# Nanobody contacts with an Asp23/Gls24 family protein

A site made largely of small side chains and exposed backbone poses a particular chemical problem: a binder must fit closely against modest nonpolar patches while satisfying the polar groups it shields from water. The target, an Asp23/Gls24 family envelope stress response protein from Actinomycetes, presented such a site, bordered by charged residues and an aromatic ring. All structures and effects on binding were computed estimates, and none was tested experimentally.

Target sequence: MSADSGAQDRAEQIAAAVCSLPGVAGLHGGMFGEVGTYLPGRRVVGVRIGESRVAVHVSLVLDAPVLDTAAAVRTAAQQVVALPVDVTVEDIVPESFS

Starting nanobody (VHH): EVQLVESGGGLVQPGGSLRLSCAASGFPFSVYFLGWFRQAPGQEREFVALITKRGGSTDYSDSAKGRFTISRDNAKNTVYLQMNSLKPEDTGVYFCAATLRAEGLGSEENYSYWGQGTQVTVSS

Structure prediction before any mutation:
Amino acid sequence: MSADSGAQDRAEQIAAAVCSLPGVAGLHGGMFGEVGTYLPGRRVVGVRIGESRVAVHVSLVLDAPVLDTAAAVRTAAQQVVALPVDVTVEDIVPESFS
Amino acid sequence: EVQLVESGGGLVQPGGSLRLSCAASGFPFSVYFLGWFRQAPGQEREFVALITKRGGSTDYSDSAKGRFTISRDNAKNTVYLQMNSLKPEDTGVYFCAATLRAEGLGSEENYSYWGQGTQVTVSS
Repeated sequence: MSADSGAQDRAEQIAAAVCSLPGVAGLHGGMFGEVGTYLPGRRVVGVRIGESRVAVHVSLVLDAPVLDTAAAVRTAAQQVVALPVDVTVEDIVPESFS
Repeated sequence: EVQLVESGGGLVQPGGSLRLSCAASGFPFSVYFLGWFRQAPGQEREFVALITKRGGSTDYSDSAKGRFTISRDNAKNTVYLQMNSLKPEDTGVYFCAATLRAEGLGSEENYSYWGQGTQVTVSS
């Protein structure tokens, strides 16, 4: 893989790993839709890999322990990239939404 | 390589039924939301149905409610659209799509992966 392709694959890897965690309903694009990584022909919502930091924005299910779930999200993202990870919980949605 | 491949389209008379399938590969299907969209000639692509990753919730466009049913089988990496009581207005190319985004699922710009579509034609 090229370096650019590897970075794009990592955004998708983070997104899928985060969404497999208990309590995570899915990704969230931020209040203004501003958080994401653009790929050829598509966008990875809710994950932005910067030069020095990674941002991950999520929706959680209603009964999730918020702080524990956010910590798990950070840990899952850090398994894919060796950068500090900022996790934002944007929304709480019904459990049926998962 | 990510693939979504729709099948099951065809020609059907008004009042008839079709079942569309969309077979997925190359990504962890069970953590994605799935949707169906359609596009008639000369028109914009429009939302038809969506289903959450475990199937706990579904939603439909006004034109699909009561006639169409979306379902998924995560063991087979496949999403389905059962279309009953078909009308000429249902004619178009039907696309399946996938996203990890948990909001705005009725809007095509929020979906990351798309199939190439299957033609459905409803005419007498």

Numbering ran sequentially along each chain, with no antibody scheme. In the starting model, binder L100 and A102 in CDR3 paired their backbone with target L27, while binder K53 in CDR2 hydrogen-bonded to the backbone of target C19, V24 and A25. Each round edited the best design so far, called the reference, and was compared with it.

## The target's C terminus and basic edge

Round 1 tested R54L, a predicted regression from the reference. Both arginine and leucine at this CDR2 position lay against target S98, so the contacts alone did not explain the loss. A purely nonpolar side chain may have been poorly suited to the polar end of the target chain.

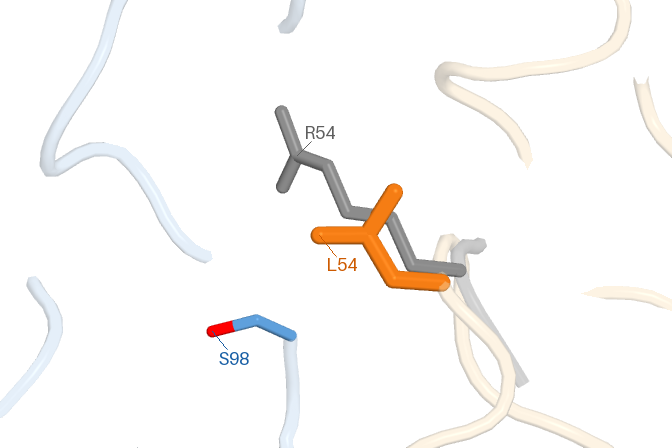
R54L beside target S98, with the old side chain in gray, the new one in orange and the target in blue. Each close-up shows one of several predicted models, with close polar atoms joined by dashes; the text follows the consensus of the predictions, so the two can differ.

Under R101S in round 2, predicted binding was better, and the variant became the reference. The CDR3 arginine had touched target V45 but placed its positive charge near target R43. Serine kept the V45 contact, while binder L100 reached target A16 and binder N110 gained a hydrogen bond to R43. Relief of charge repulsion probably helped the loop settle.

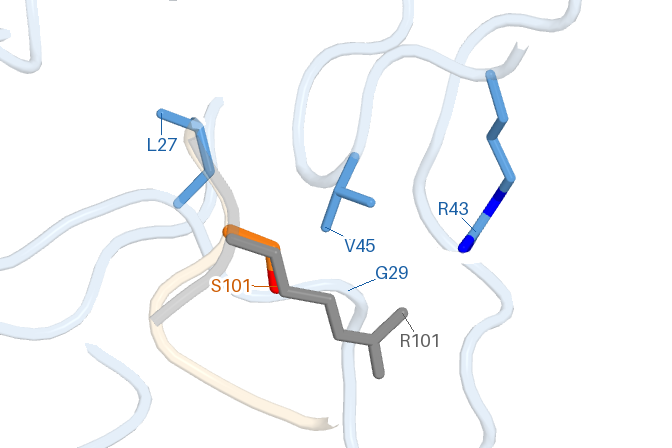
R101S with target L27, G29, R43 and V45.

Versus the reference, the S112D variant of round 3 was predicted to be a far weaker binder. The CDR3 serine had hydrogen-bonded to the backbone of target R43, whereas the variant could not be placed reliably. Aspartate lacks serine's hydroxyl donor, and its charge may have been costly beside backbone and acidic target E12, despite the neighboring arginines.

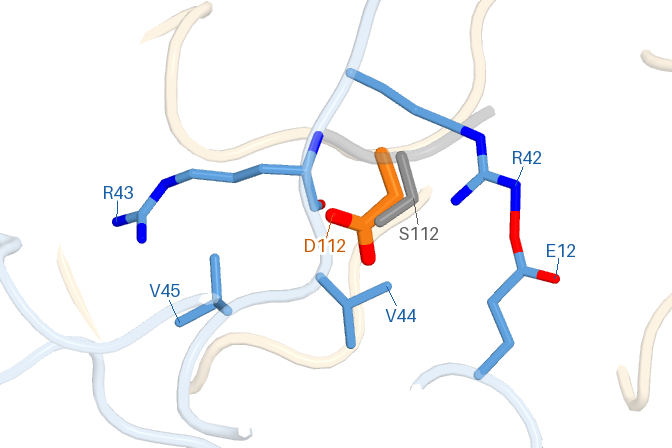
S112D with target E12, R42, R43, V44 and V45.

The R54H variant of round 4 was expected to bind about as well as the reference and was not retained. Histidine rested on target S98 as arginine had. Taken with the leucine result, this suggested that polarity mattered more here than arginine's particular shape.

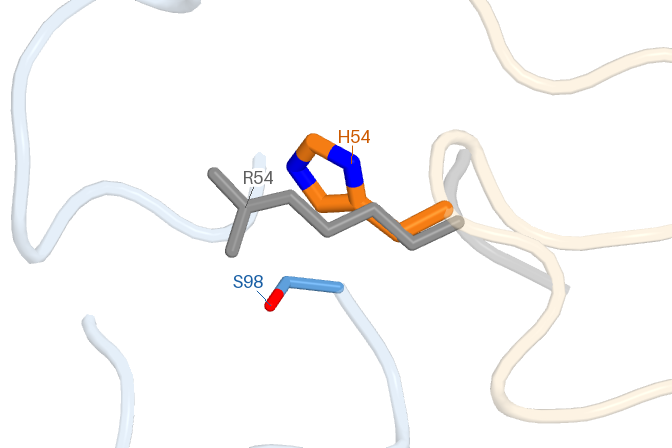
R54H beside target S98.

## The helical patches and the flanks of CDR3

With V31F, K53Q and Y113S together in round 5, binding was expected to decrease sharply. In the reference, binder V31 had covered target C19 and S20, K53 had bonded to the target backbone and touched S98, and Y113 had hydrogen-bonded to target E12 while lying against E12 and R42. The variant had no dependable bound arrangement. Added bulk, loss of the lysine charge or loss of the tyrosine ring could each have contributed.

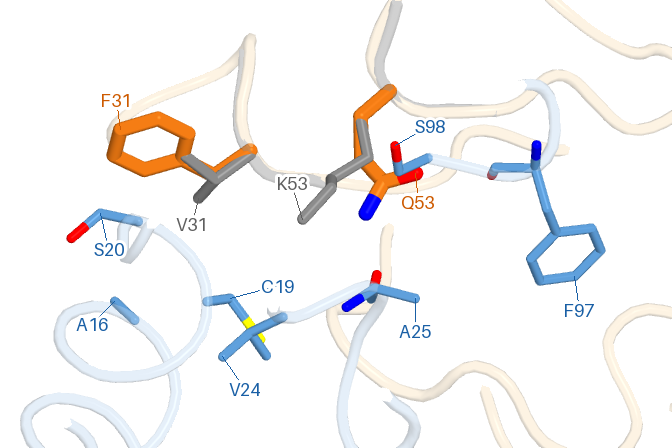
K53Q and V31F, with the variant laid onto the earlier design's pose, near target C19, S20, V24, A25 and S98.

Round 6 tested T52V, a large predicted regression. The CDR2 threonine had sat against target F97, but valine only grazed S96 and F97, and binder R54 lost its contact with target S98. Because the two side chains are similar in size, the result pointed to a role for the hydroxyl near the target's terminal backbone.

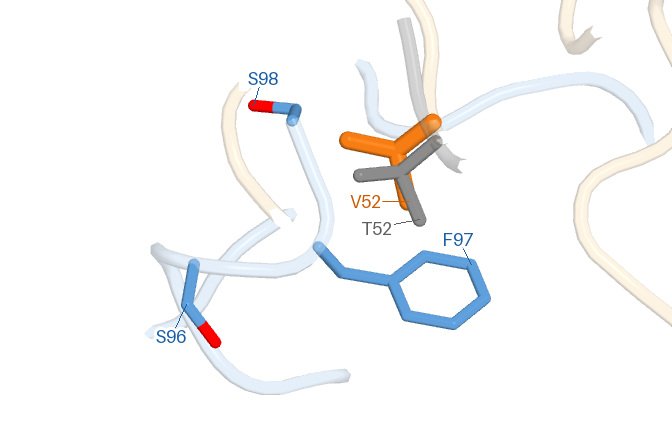
T52V with target S96, F97 and S98.

Under N110S in round 7, modeled binding was essentially unaffected, and the reference stood. The CDR3 asparagine had hydrogen-bonded to target R43 and touched V45, while the shorter serine made no persistent contact. Those interactions apparently contributed little, as can happen when water offers a comparable partner.

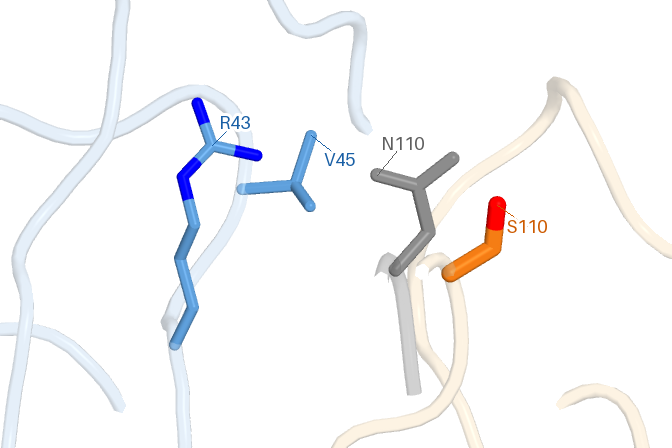
N110S with target R43 and V45.

Versus the reference, the Y113A variant of round 8 was predicted to be much weaker. Alanine gave up tyrosine's hydrogen bond to target E12 and its packing against E12 and R42. Binder K53 and S112 also lost bonds to the backbone of target C19 and R43, respectively, although binder T52 gained one to that of target F97. The tyrosine therefore seemed to steady the interface beyond its own end of CDR3.

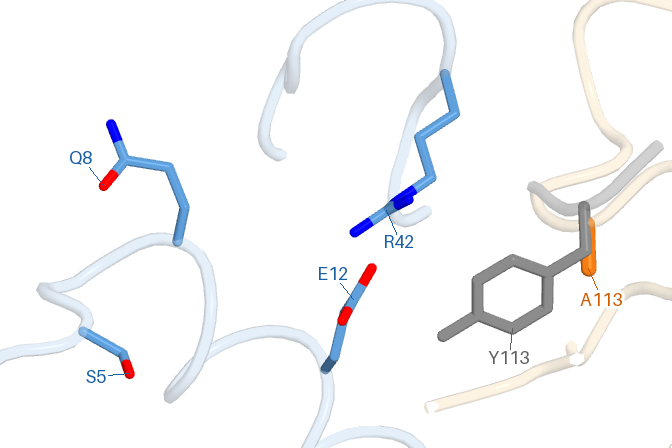
Y113A with target S5, Q8, E12 and R42.

The variant of round 9, carrying T52I, L100I and S101F, was expected to bind far less tightly. Binder T52 had contacted target F97, S101 had contacted target V45, and L100 had nestled among target A15, A16, C19 and L27. No trustworthy placement emerged afterward. Hydroxyl loss, branching next to the paired backbone and aromatic crowding were all plausible causes that this round could not separate.

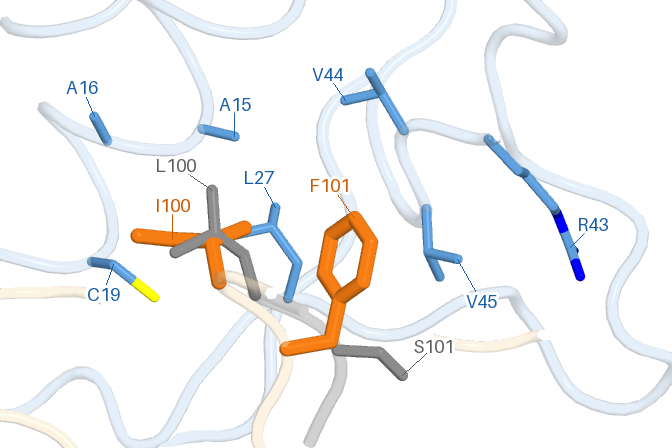
L100I and S101F with target A15, A16, C19, L27, R43 and V45.

## The CDR1 and CDR2 face

With P28V in round 10, binding was expected to stay level, and proline was kept. This CDR1 proline had only brushed target A16, and valine formed no lasting contact. The position probably lay too far out for the exchange to matter.

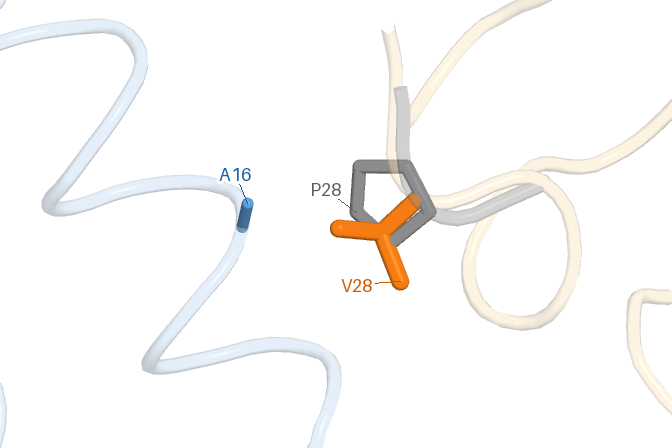
P28V beside target A16.

Round 11 tested R54K, with no appreciable predicted change from the reference. Lysine preserved the contact with target S98, and binder T52 gained a hydrogen bond to that residue's backbone. The result again fitted a position tolerant of polar or basic side chains, and arginine stayed.

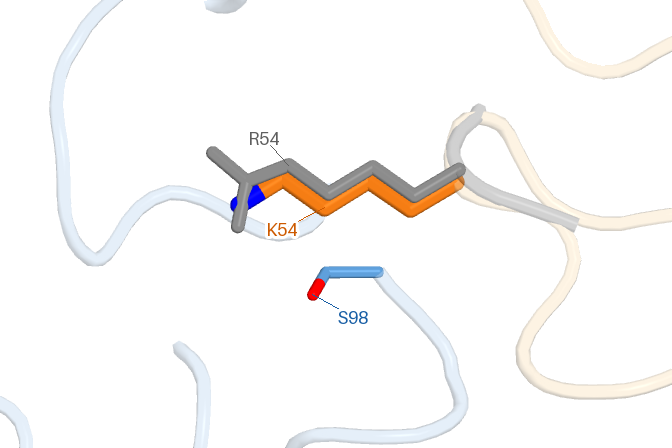
R54K beside target S98.

Under F33H in round 12, computed binding was better, and the edit joined R101S in the reference. The CDR1 phenylalanine had lain against target A25 and F97. Histidine kept a ring against F97 and hydrogen-bonded to the A25 backbone, which binder K53 released. Binder T52 gained bonds to the backbone of target F97 and S98, and binder G56 paired its backbone with S98. A ring able to pack and hydrogen-bond probably suited this mixed surface.

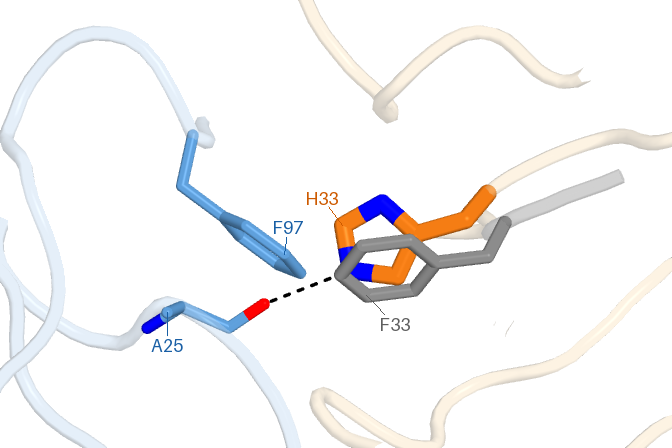
F33H with target A25 and F97.

Versus the reference, the S57G variant of round 13 was predicted to be an equally good binder and was not adopted. The CDR2 serine had shared a backbone hydrogen bond with target S96, which glycine scarcely touched. Binder T52 switched its bonding from the backbone of target F97 and S98 to that of S96, and binder G56 lost its bond to S98. The target's terminus appeared to allow alternative arrangements of similar value.

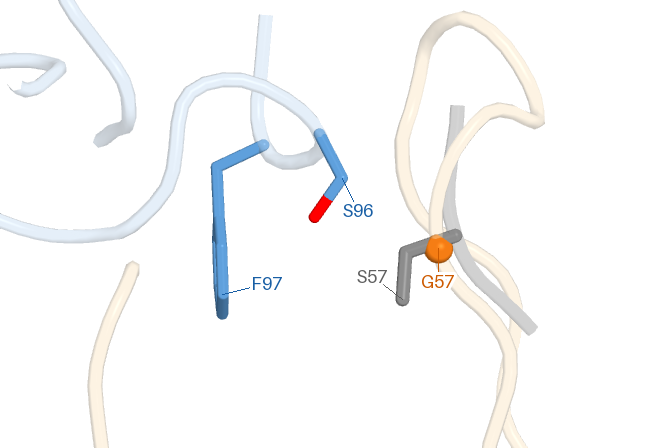
S57G with target S96 and F97.

## The target's strand edge and its surroundings

The variant of round 14, carrying V31T, A102G and Y113W, was expected to bind less tightly. Threonine kept valine's contacts with target C19 and S20 but not A16. Glycine preserved backbone pairing with target L27 but lost alanine's packing against A25, G26 and F97. Tryptophan lay against target E12 and R42 without tyrosine's hydrogen bond. Binder H33 also left target F97, while binder T52 gained a bond to the S96 backbone. No single edit could be blamed.

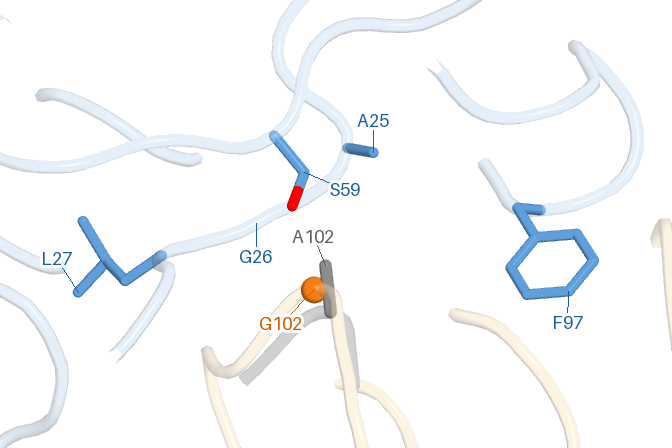
A102G with target A25, G26, L27, S59 and F97.

With A102Y in round 15, binding was expected to fall steeply. Tyrosine retained alanine's contacts and reached target S59 and V93, while binder Y32 bonded to target E12 and binder N110 touched target V45. However, binder H33 lost its packing against target F97, and binder T52 and G56 lost bonds to the backbone of F97 and S98, respectively. The large ring probably won its extra contacts by disturbing the target's terminal segment.

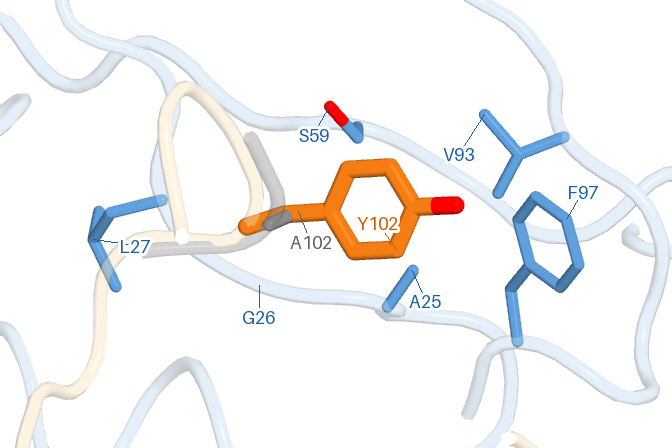
A102Y with target A25, G26, L27, S59, V93 and F97.

Round 16 tested S101I, a predicted regression. Serine by then made only glancing contact with target L27 and V45, and isoleucine packed more fully against V45. Binder T52 gained a bond to the target S96 backbone, but binder G56, S112 and Y113 lost their respective contacts with target S98, R43 and R42. Bulk at this position, even without charge, seemed to shift neighboring parts of the interface.

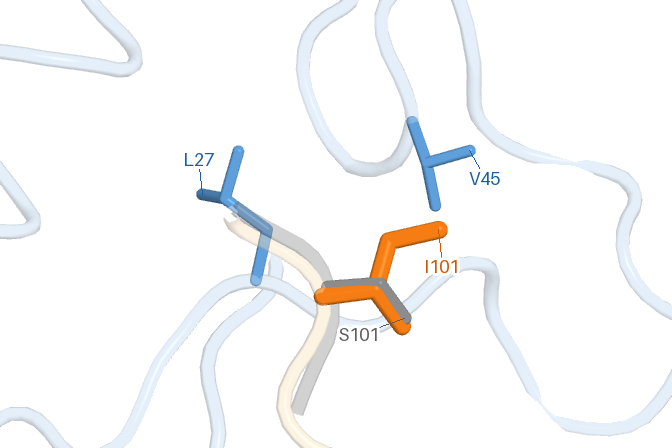
S101I with target L27 and V45.

Under E103I in round 17, predicted binding was about the same, leaving the reference in place. The CDR3 glutamate had hydrogen-bonded to target H28 and the G29 backbone, and isoleucine retained only the packing against H28. Those bonds may have done little more than repay the cost of removing water from the carboxylate.

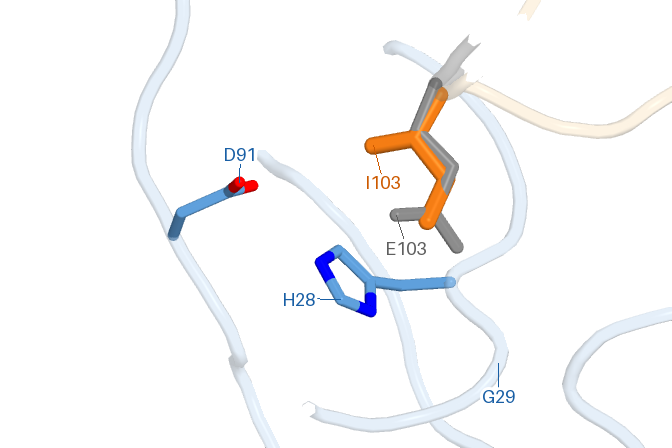
E103I with target H28, G29 and D91.

Versus the reference, the variant combining S57G, E103P and S112A in round 18 was predicted to be the stronger binder, and all three edits were carried forward. Proline exchanged glutamate's contacts with target H28 and G29 for nonpolar packing against V93 and F97, and the backbone of binder A102 gained a bond to target S59. Glycine and alanine gave up the serines' bonds to the backbone of target S96 and R43, respectively, leaving only light contact. CDR2 rearranged its bonds as in round 13, with binder T52 also resting on S96. Since S57G alone had been neutral, proline's packing and rigidity offered a plausible explanation, but S112A or the combination could also have been responsible.

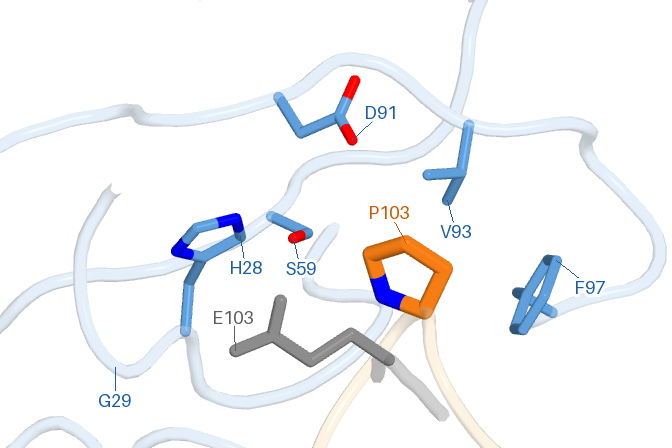
E103P with target H28, G29, S59, V93 and F97.

The V31I variant of round 19 was expected to bind as well as the reference and was not retained. Isoleucine kept this CDR1 position's contacts with target C19 and S20 and extended to A16. The helix surface apparently accommodated the extra carbon without rewarding it.

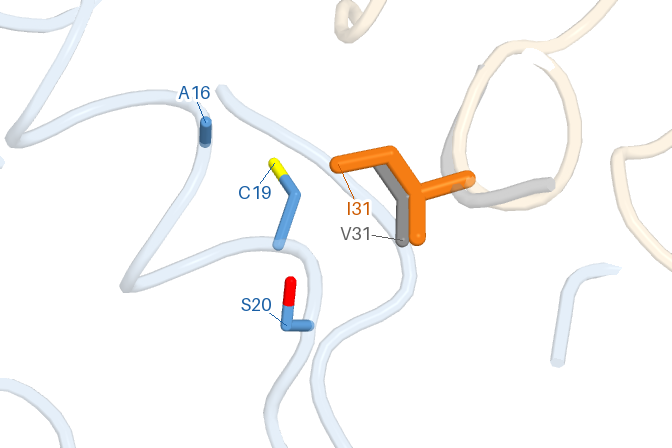
V31I with target A16, C19 and S20.

## The assembled interface

The best design came from round 18 and carried F33H, S57G, R101S, E103P and S112A. It was predicted to bind far better than the starting nanobody, and its interface was modeled with confidence.

Final sequence: EVQLVESGGGLVQPGGSLRLSCAASGFPFSVYHLGWFRQAPGQEREFVALITKRGGGTDYSDSAKGRFTISRDNAKNTVYLQMNSLKPEDTGVYFCAATLSAPGLGSEENYAYWGQGTQVTVSS

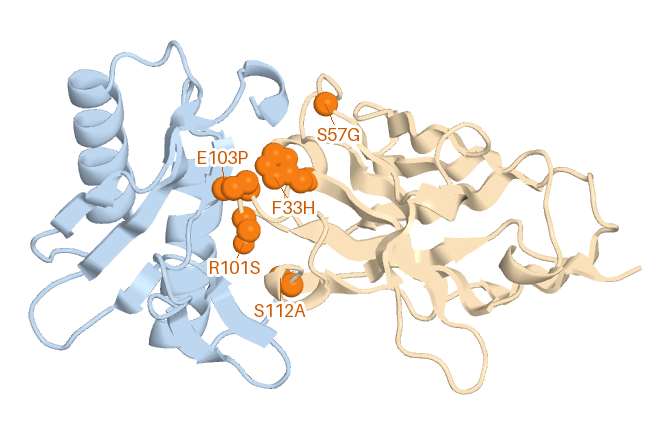
The whole final complex, with the target in pale blue, the binder in pale orange and side chains that differ from the start as orange spheres.

The predictions favored a binder whose L100 and A102 paired with the backbone of target L27, with the leucine covering target A15 and C19. Binder H33, T52, A102, P103 and L105 surrounded target F97. Histidine at 33 and threonine at 52 combined that packing with hydrogen bonds to target backbone, which binder K53 also engaged. On the flanks, the models favored valine or isoleucine at binder position 31, a polar or basic residue at 54, and tyrosine at 113 against target E12 and R42.

Within CDR3, the predictions favored compact residues: serine at 101, alanine at 102 and, as part of a combined change, proline at 103 and alanine at 112. They argued against positive charge or bulk at 101, a large ring at 102, aspartate at 112, truncation at 113 and nonpolar replacements at 52 or 54. Added contact alone did not ensure better predicted binding, particularly when it came at the expense of the fit around the target's C terminus.